The target was a bacterial dephospho-CoA kinase.

Target sequence: MVKWENYREKLEYLKKCFEEKECLSADVEVRLLLPGDEGFQLDRNVPYLLVRYYLDGDNYRERKIELFEYYLDKDIKELMSFLTALVKEFIAEVEQTEYGGG

Starting binder sequence: HNRTQHEINRLRRLIEFVFSIIQMLAGWMRELMGRLEEAKAAGDEEKVEEAEEEMEEIEEHLEFYMYRFMEAIDRLEEVEEEEEEEEEQ

Here is the predicted structure of the unmutated complex.
């Protein structure tokens, strides 16, 4: 049995937090995808955050941040802090790659 | 020098975020090591295996971000050295 379903309530809360709130940047879209959701793209039944940084129109960079059970077991404040750091790191990486190195 | 300073600022932000991730992962590794020790003392083989599996996952992520950290630090040092040389000319 897939263990992610034990965390459904927490995952729905995380989805609300990341999808319904303004992103750290206007160019960034964050979605939380559950196994079975339309557009789910992993070969495994693991929930993930899909983070997209839009450079120009349909041109974007993206990263999938998988939500392992150990992470889902964390207190919600600690988990939010961790996931926010991962999202911020990705954004900083894209900005360094695309706008740095003149 | 404005482009070099912009690159330095972006690298410092990247390093800050990577460092924060590493600190959280290291803290979680310490928590898991404590759980492993307790499980061994209690003779709880199921909890020993669970902690060991979780430690492996954290270790992989920690290694990934440690490499990213080192790469960013090396790049920052290169950019800062280049700026110092230009200012001396």
């Amino acid at each position: 049995m897939v263990k992610w379903e034990n965390y459904r309530e927490k995952l729905e809360y995380l989805k609300k937090c990341f999808e319904e709130k303004e992103c750290l940047s206007a160019d960034v879209e964050v979605r939380l995808l559950l196994p079975g959701d339309e557009g789910f793209q992993l070969d495994r039944n693991v929930p993930y955050l899909l983070v997209r940084y839009y450079l120009d129109g349909d041109n974007y960079r993206e990263r999938k941040i998988e939500l392992f059970e150990y992470y889902l077991d964390k207190d919600i404040k600690e988990l939010m802090s961790f996931l926010t750091a991962l999202v911020k790191e990705f954004i900083a990486e894209v900005e360094q790659t695309e706008y740095g190195g003149g | 020098h404005n482009r070099t300073q912009h690159e330095i600022n972006r690298l410092r932000r990247l390093i800050e975020f990577v460092f924060s991730i590493i600190q959280m992962l290291a803290g979680w590794m310490r928590e898991l090591m404590g759980r492993l020790e307790e499980a061994k003392a209690a003779g709880d083989e199921e909890k020993v295996e669970e902690a060991e599996e979780e430690m492996e996952e954290i270790e992989e992520h920690l290694e990934f971000y440690m490499y990213r950290f080192m790469e960013a630090i090396d790049r920052l040092e290169e950019v800062e050295e280049e700026e110092e040389e230009e200012e001396e000319q």

All structures and outcomes here were computed, not measured, and remain plausible but untested predictions.

## Step 1: His61

Mutating the binder's histidine 61 to isoleucine was predicted to leave it as potent as the template, the best design so far. Histidine lay against the target's Phe68 and Tyr71 and hydrogen-bonded to the latter. Isoleucine touched both rings without that bond, suggesting that nonpolar contact was enough here. The starting design remained the template.

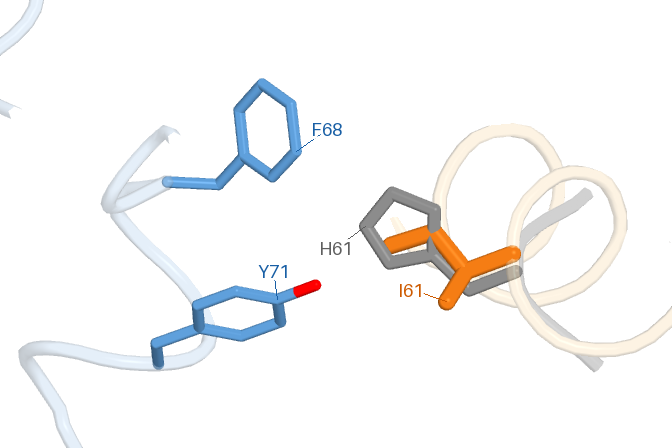
Histidine 61 (gray) to isoleucine (orange), with the target's Phe68 and Tyr71 in blue. The close-ups each come from a single predicted structure, whose polar contacts are dashed; the discussion ignores those that don't recur across predictions.

## Step 2: Tyr65

If tested, tyrosine 65 to glycine would be expected to come out far behind the template. The tyrosine had rested on the target's Leu86 and Glu89, whereas the variant could not be placed reliably and was dropped. Glycine removes the side chain and favors a flexible backbone, so it probably cost both packing and stability in the binder's second helix.

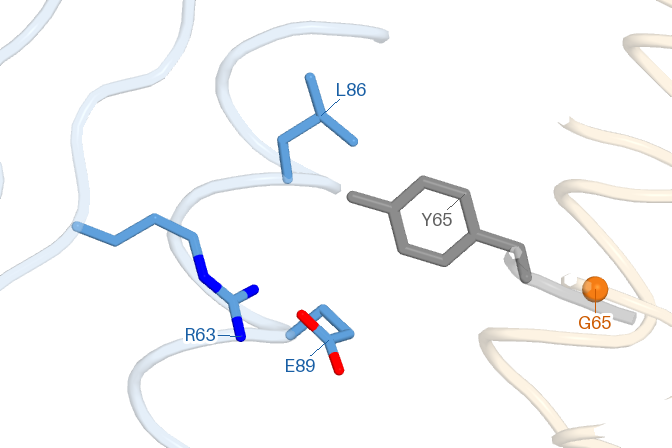
Tyrosine 65 to glycine, overlaid on the earlier pose, with the target's Arg63, Leu86 and Glu89.

## Step 3: Glu31 and Glu54

The variant combining glutamate 31 to arginine with glutamate 54 to aspartate showed greatly reduced predicted binding. In the template, Glu31 formed a salt bridge with the target's Lys74, and Glu54 leaned on the target's Tyr70. The variant had no dependable binding mode and was discarded. Arginine may have repelled the lysine, or the shorter aspartate may have fallen short of the ring.

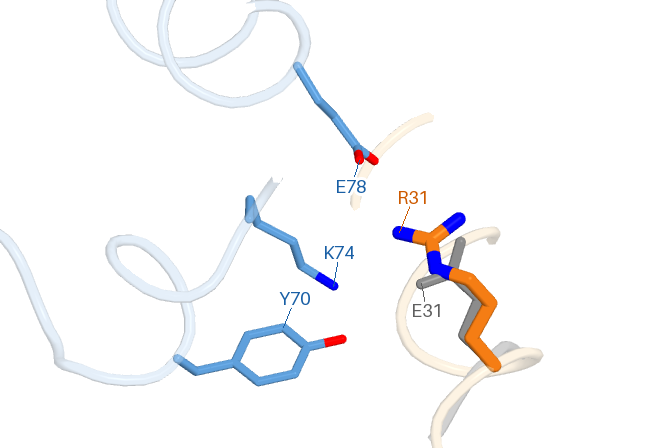
Glutamate 31 to arginine, overlaid on the earlier pose, with the target's Tyr70, Lys74 and Glu78.

## Step 4: Glu54 and Tyr65

For glutamate 54 to glutamine with tyrosine 65 to phenylalanine, expected binding was weaker than the template's. Glutamine still touched the target's Tyr70, but the ring at binder position 65 left the target's Leu86 and Glu89 for Ala85. The whole binder shifted, gaining contacts with the target's Glu78 and Ser81 while its own Glu7 and Leu11 lost hold of the target's Gln96. The tyrosine hydroxyl may have helped set the alignment, though this pair could not establish that. Neither mutation was kept.

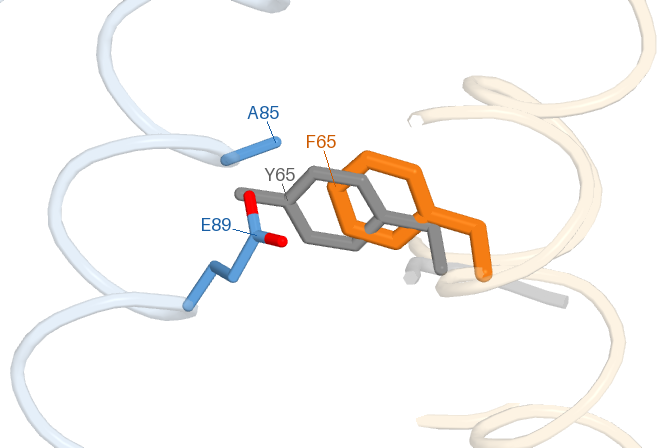
Tyrosine 65 to phenylalanine, with the old binder overlaid on the new pose beside the target's Ala85 and Glu89.

## Step 5: Glu57 and Glu77

Glutamate 57 to histidine with glutamate 77 to alanine was predicted to make the binder more potent. The binder's Glu57 had only grazed the target's Phe68, whereas histidine settled against it, plausibly because a ring suits an aromatic neighbor better than a carboxylate does. Binder position 77 made no lasting contact before or after, although alanine could have helped by favoring the helix. Both mutations entered the template.

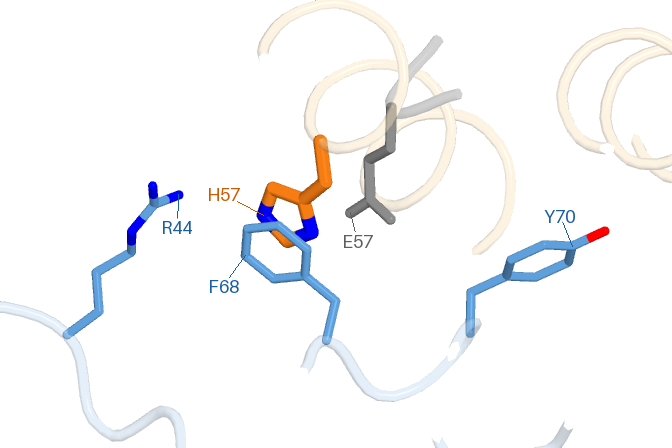
Glutamate 57 to histidine, with the target's Arg44, Phe68 and Tyr70.

## Step 6: Glu31 and Glu54

In a test, glutamate 31 to leucine with glutamate 54 to lysine would be expected to trail the template badly. The binder's Glu31 had made a hydrogen bond to the target's Tyr70 and a salt bridge to its Lys74, and leucine can make neither. Lysine also reversed the charge at binder position 54, which had touched that same tyrosine. No convincing complex emerged, and the pair was set aside.

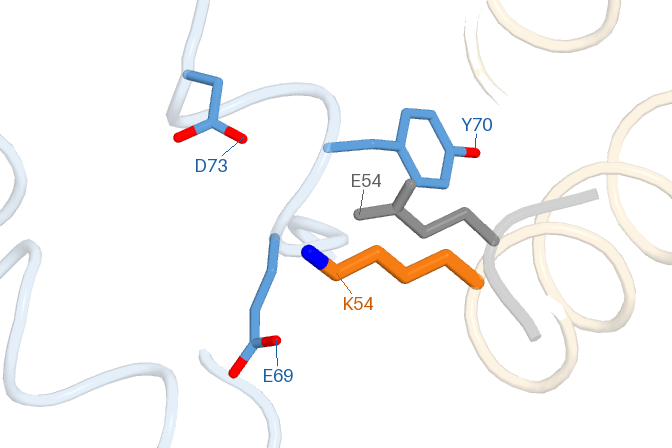
Glutamate 54 to lysine, with the target's Glu69, Tyr70 and Asp73.

## Step 7: Leu14 and Glu53

The variant with leucine 14 to phenylalanine and glutamate 53 to alanine showed sharply reduced computed binding. Leucine had fitted among the target's Glu89, Ala92, Glu93 and Gln96, and phenylalanine kept all but Gln96. Binder position 53 had no persistent contact in either form. The rigid ring may have fitted poorly, but the small change in contacts did not explain so large a loss. The template was unchanged.

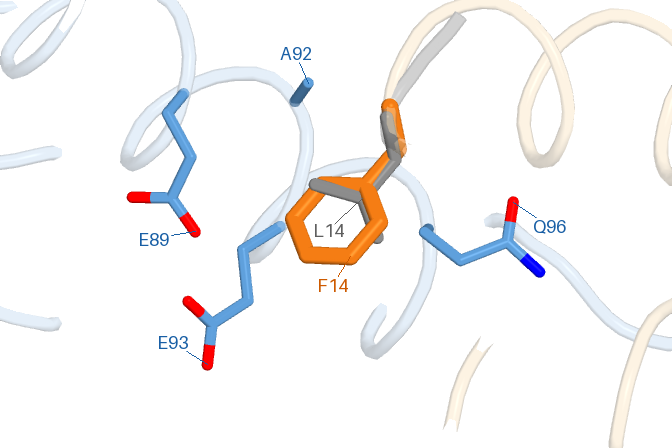
Leucine 14 to phenylalanine, with the target's Glu89, Ala92, Glu93 and Gln96.

## Step 8: Leu14 and Ile21

For leucine 14 to tyrosine with isoleucine 21 to arginine, predicted binding was far weaker than the template's. Both original residues projected from the binder's first helix, Leu14 toward the target's Ala92 and its neighbors, and Ile21 onto the target's Ala85, Leu86 and Glu89. The variant found no reliable placement and was not kept. A bulky ring at one site and a charge in a largely nonpolar patch at the other could each have disrupted the fit.

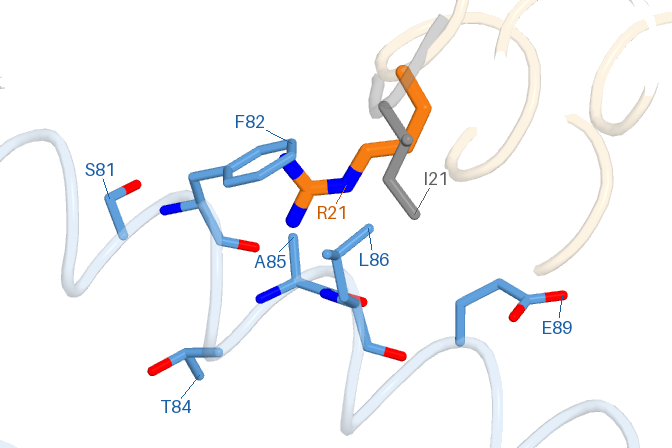
Isoleucine 21 to arginine, overlaid on the earlier pose, with the target's Phe82, Ala85, Leu86 and Glu89.

## Step 9: Glu31 and Arg68

Glutamate 31 to lysine with arginine 68 to glutamate was predicted to render the binder much less potent. The template's Glu31 had formed a salt bridge with the target's Lys74, and the template's Arg68 another with the target's Glu93. Both reversals would turn attraction into repulsion, apparently outweighing any benefit from removing a positive charge near the target's Arg63. The variant's position on the target was uncertain, and it was dropped.

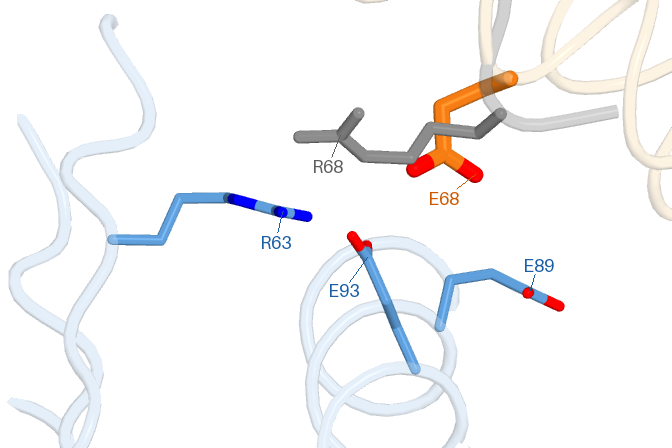
Arginine 68 to glutamate, with the target's Arg63, Glu89 and Glu93.

## Step 10: Ile58

If tested, isoleucine 58 to tyrosine would be expected to come out ahead of the template. Isoleucine had rested on the target's Tyr70, while the longer, polar tyrosine hydrogen-bonded to the target's Lys74. The binder's His57 now met Tyr70, and its Met24 reached the target's Ser81.

In exchange, the binder's Trp28 lost its contacts with the target's Tyr70 and its hydrogen bond to the target's Glu78, and the binder's Glu31 drew near that like-charged glutamate. The new bond and packing apparently outweighed these costs, and Tyr58 joined the template.

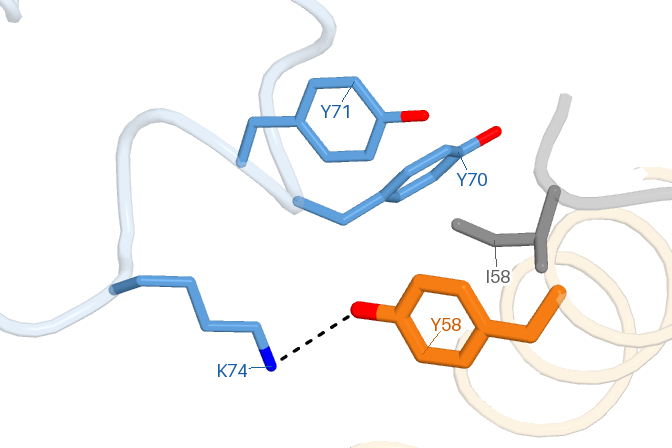
Isoleucine 58 to tyrosine, with the target's Tyr70, Tyr71 and Lys74.

## Step 11: Glu54

The glutamate 54 to arginine variant showed essentially unchanged predicted binding. Glutamate had touched the target's Tyr70 and formed a salt bridge with its Lys74. Arginine stayed on Tyr70, hydrogen-bonded to its backbone and paired with the target's Asp73 instead, but brought positive charge close to Lys74. Gains and losses seemed to cancel, and the template kept glutamate.

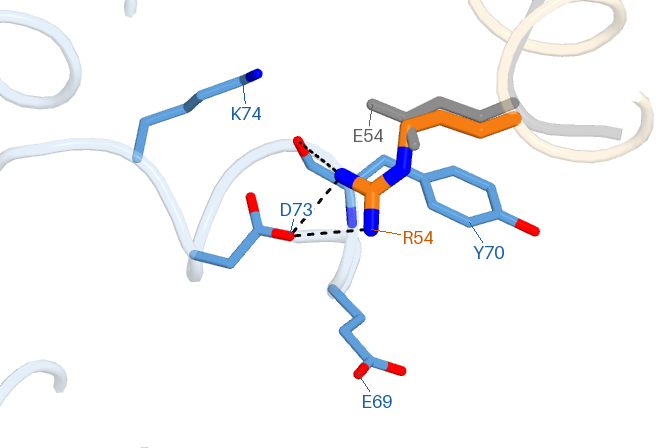
Glutamate 54 to arginine, with the target's Tyr70, Asp73 and Lys74.

## Step 12: Phe17 and Tyr58

For phenylalanine 17 to valine with tyrosine 58 to histidine, expected binding was much weaker than the template's. Valine kept phenylalanine's contacts with the target's Lys88 and Glu89 but missed Ala92. Histidine lost tyrosine's bond to the target's Lys74 and only brushed its Tyr70 and Tyr71. The binder's Trp28 regained its earlier contacts, yet this evidently did not compensate. Both replacements may have been too short, and neither was kept.

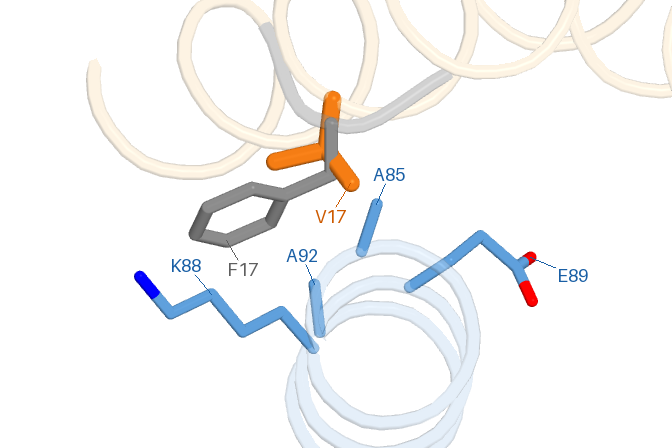
Phenylalanine 17 to valine, with the target's Lys88, Glu89 and Ala92.

## Step 13: His6 and Glu7

Histidine 6 to tyrosine with glutamate 7 to serine was predicted to leave the binder about equally potent. Binder position 6 had no stable contact either way. Serine replaced glutamate's hydrogen bond to the target's Gln96 with one to the backbone of the target's Gly100. This looked like an even trade at the edge of the interface, and the template stood.

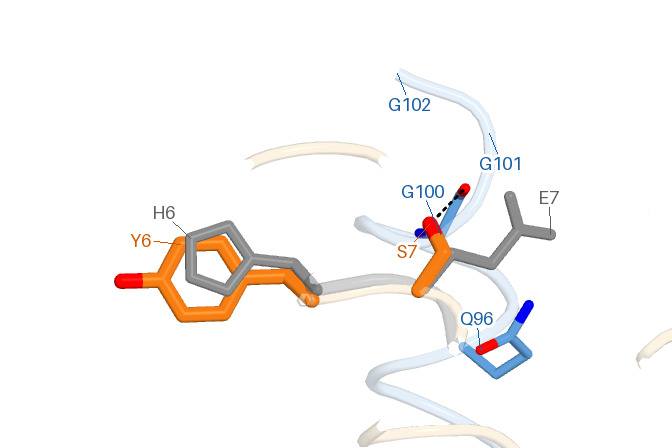
Histidine 6 to tyrosine and glutamate 7 to serine, with the target's Gln96 and Gly100 through Gly102.

## Step 14: Glu7

In a test, glutamate 7 to histidine would be expected to finish level with the template. Histidine preserved the hydrogen bond to the target's Gln96 and added contact with its Gly100 and Gly101. Glycines near a chain end are often mobile, so they may have offered little to grip. The mutation was not carried forward.

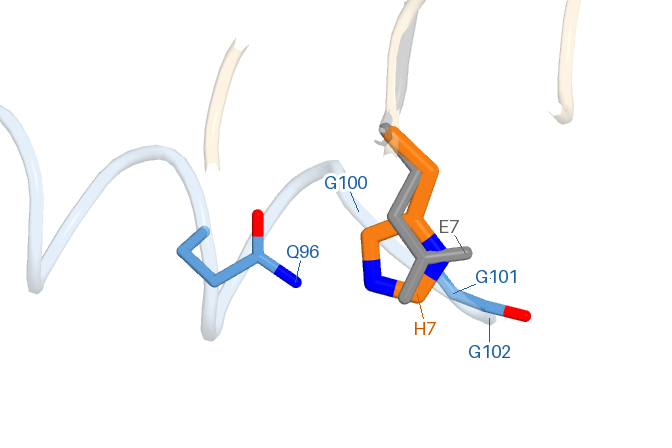
Glutamate 7 to histidine, with the target's Gln96 and Gly100 through Gly102.

## Step 15: Val18 and Met24

The variant with valine 18 to arginine and methionine 24 to phenylalanine showed improved predicted binding. Valine had simply touched the target's Glu89, whereas arginine kept that contact and formed salt bridges with both Glu89 and Glu93. Phenylalanine retained methionine's contacts with the target's Ser81 and Phe82 and extended to its Glu78.

Nearby, the binder's Arg68 gave up a salt bridge to Glu89 but no longer crowded the target's Arg63. Better charge matching and broader packing could both have contributed, and the pair entered the template together.

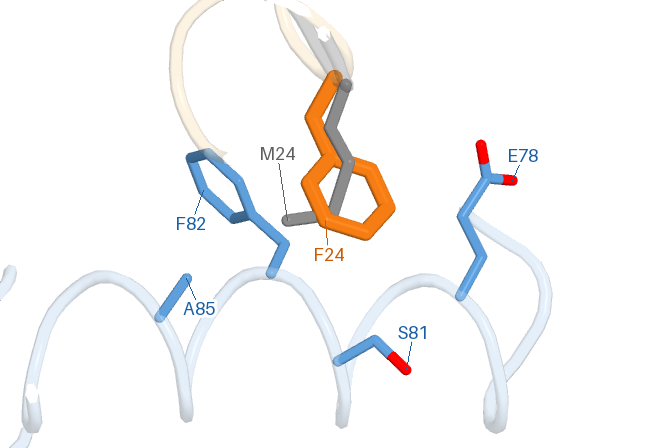
Methionine 24 to phenylalanine, with the target's Glu78, Ser81, Phe82 and Ala85.

## Step 16: Glu54

For glutamate 54 to arginine on this new template, expected binding was on par with the template's. Arginine again stayed against the target's Tyr70 and swapped a salt bridge with the target's Lys74 for one with its Asp73. This time the binder's Tyr58 also lost its bond to Lys74. With a partner available for either charge, the reversal seemed to offer no net benefit, and glutamate stayed.

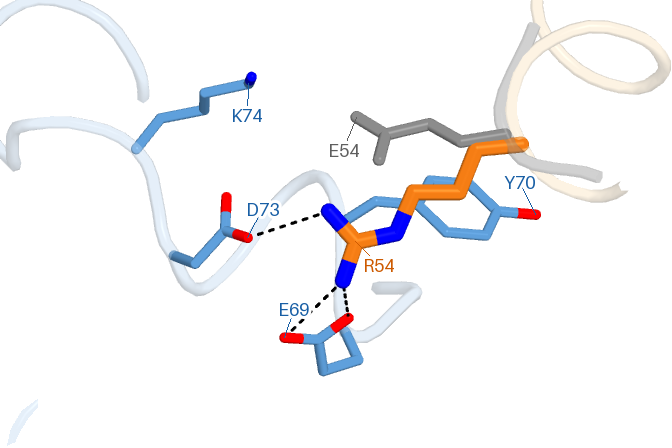
Glutamate 54 to arginine, with the target's Glu69, Tyr70, Asp73 and Lys74.

## Step 17: Tyr58 and Arg75

Tyrosine 58 to glutamine with arginine 75 to histidine was predicted to make the binder less potent. Glutamine still touched the target's Tyr70 but lacked tyrosine's bond to the target's Lys74. That lysine switched salt-bridge partners from the binder's Glu54 to its Glu31, and the binder's His57 lost hydrogen bonds to the target's Tyr70 and Tyr71. Binder position 75 only skimmed the target in either form, making the loss of tyrosine the likelier, though unproven, cause. Neither mutation was kept.

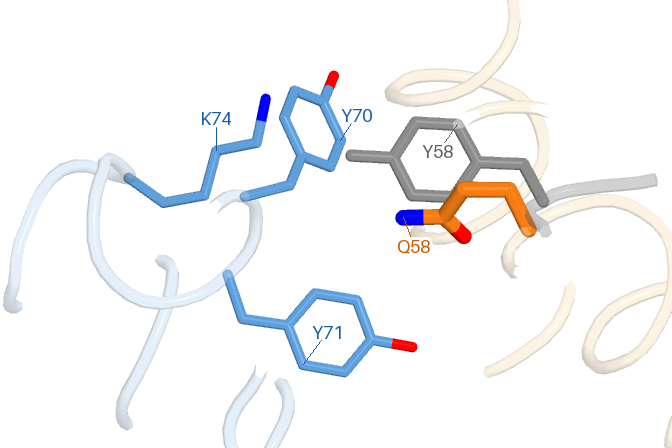
Tyrosine 58 to glutamine, with the target's Tyr70, Tyr71 and Lys74.

## Step 18: Phe17 and Tyr65

If tested, phenylalanine 17 to arginine with tyrosine 65 to lysine would be expected to fall behind the template. Arginine lost phenylalanine's contact with the target's Ala92 and put a positive charge beside its Lys88. Lysine exchanged tyrosine's packing against the target's Leu86 for a salt bridge with its Glu89. That bridge apparently could not repay the repulsion and lost aromatic packing, and the pair was dropped.

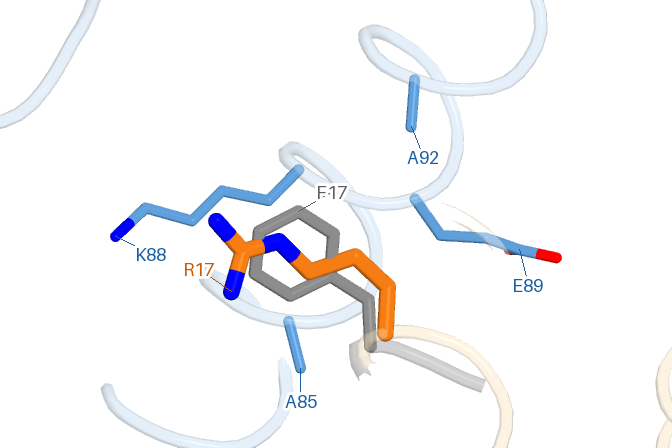
Phenylalanine 17 to arginine, with the target's Lys88, Glu89 and Ala92.

## The resulting design and what the target favored

The best design was the template from step 15, with predicted binding far stronger than the starting binder's and a confidently modelled interface. It carried valine 18 to arginine, methionine 24 to phenylalanine, glutamate 57 to histidine, isoleucine 58 to tyrosine and glutamate 77 to alanine.

Final binder sequence: HNRTQHEINRLRRLIEFRFSIIQFLAGWMRELMGRLEEAKAAGDEEKVEEAEEEMEHYEEHLEFYMYRFMEAIDRLAEVEEEEEEEEEQ

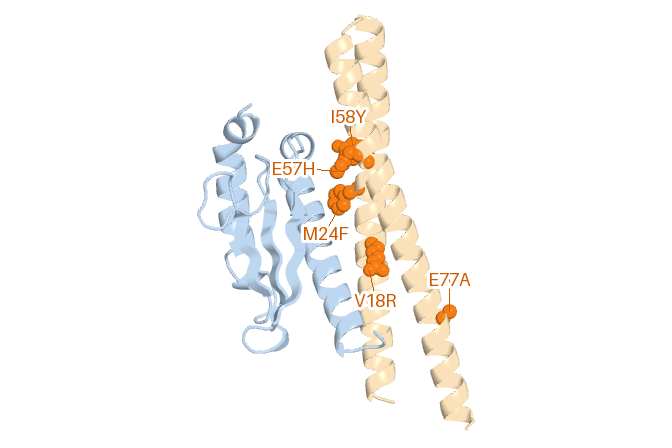
The final complex, with the target in pale blue, the binder in pale orange and the mutated side chains as orange spheres.

On the binder's first helix, the predictions favored a hydrophobic stripe of Leu14, Phe17, Ile21, Phe24, Leu25 and Trp28, laid along the target's helix from Glu78 to Gln96. Beside it, they favored positive side chains at binder positions 18 and 68, facing the target's acidic Glu89 and Glu93.

On the second helix, they favored rings that can also hydrogen-bond. The binder's His57 and Tyr58 together engaged the target's Phe68, Tyr70, Tyr71 and Lys74, while the binder's Tyr65 covered the target's Leu86. Tyr58 was the only gain traced to a single mutation. Binder positions 7, 54 and 61 each tolerated a substitution without improving.

The predictions argued against glycine at binder position 65. Less directly, because these mutations came in pairs, they also disfavored aromatic rings at 14, charge at 21, valine or arginine at 17, shorter side chains at 58, other replacements for Tyr65, an acid at 68 and, at least while it paired with the target's Lys74, removal of the binder's Glu31.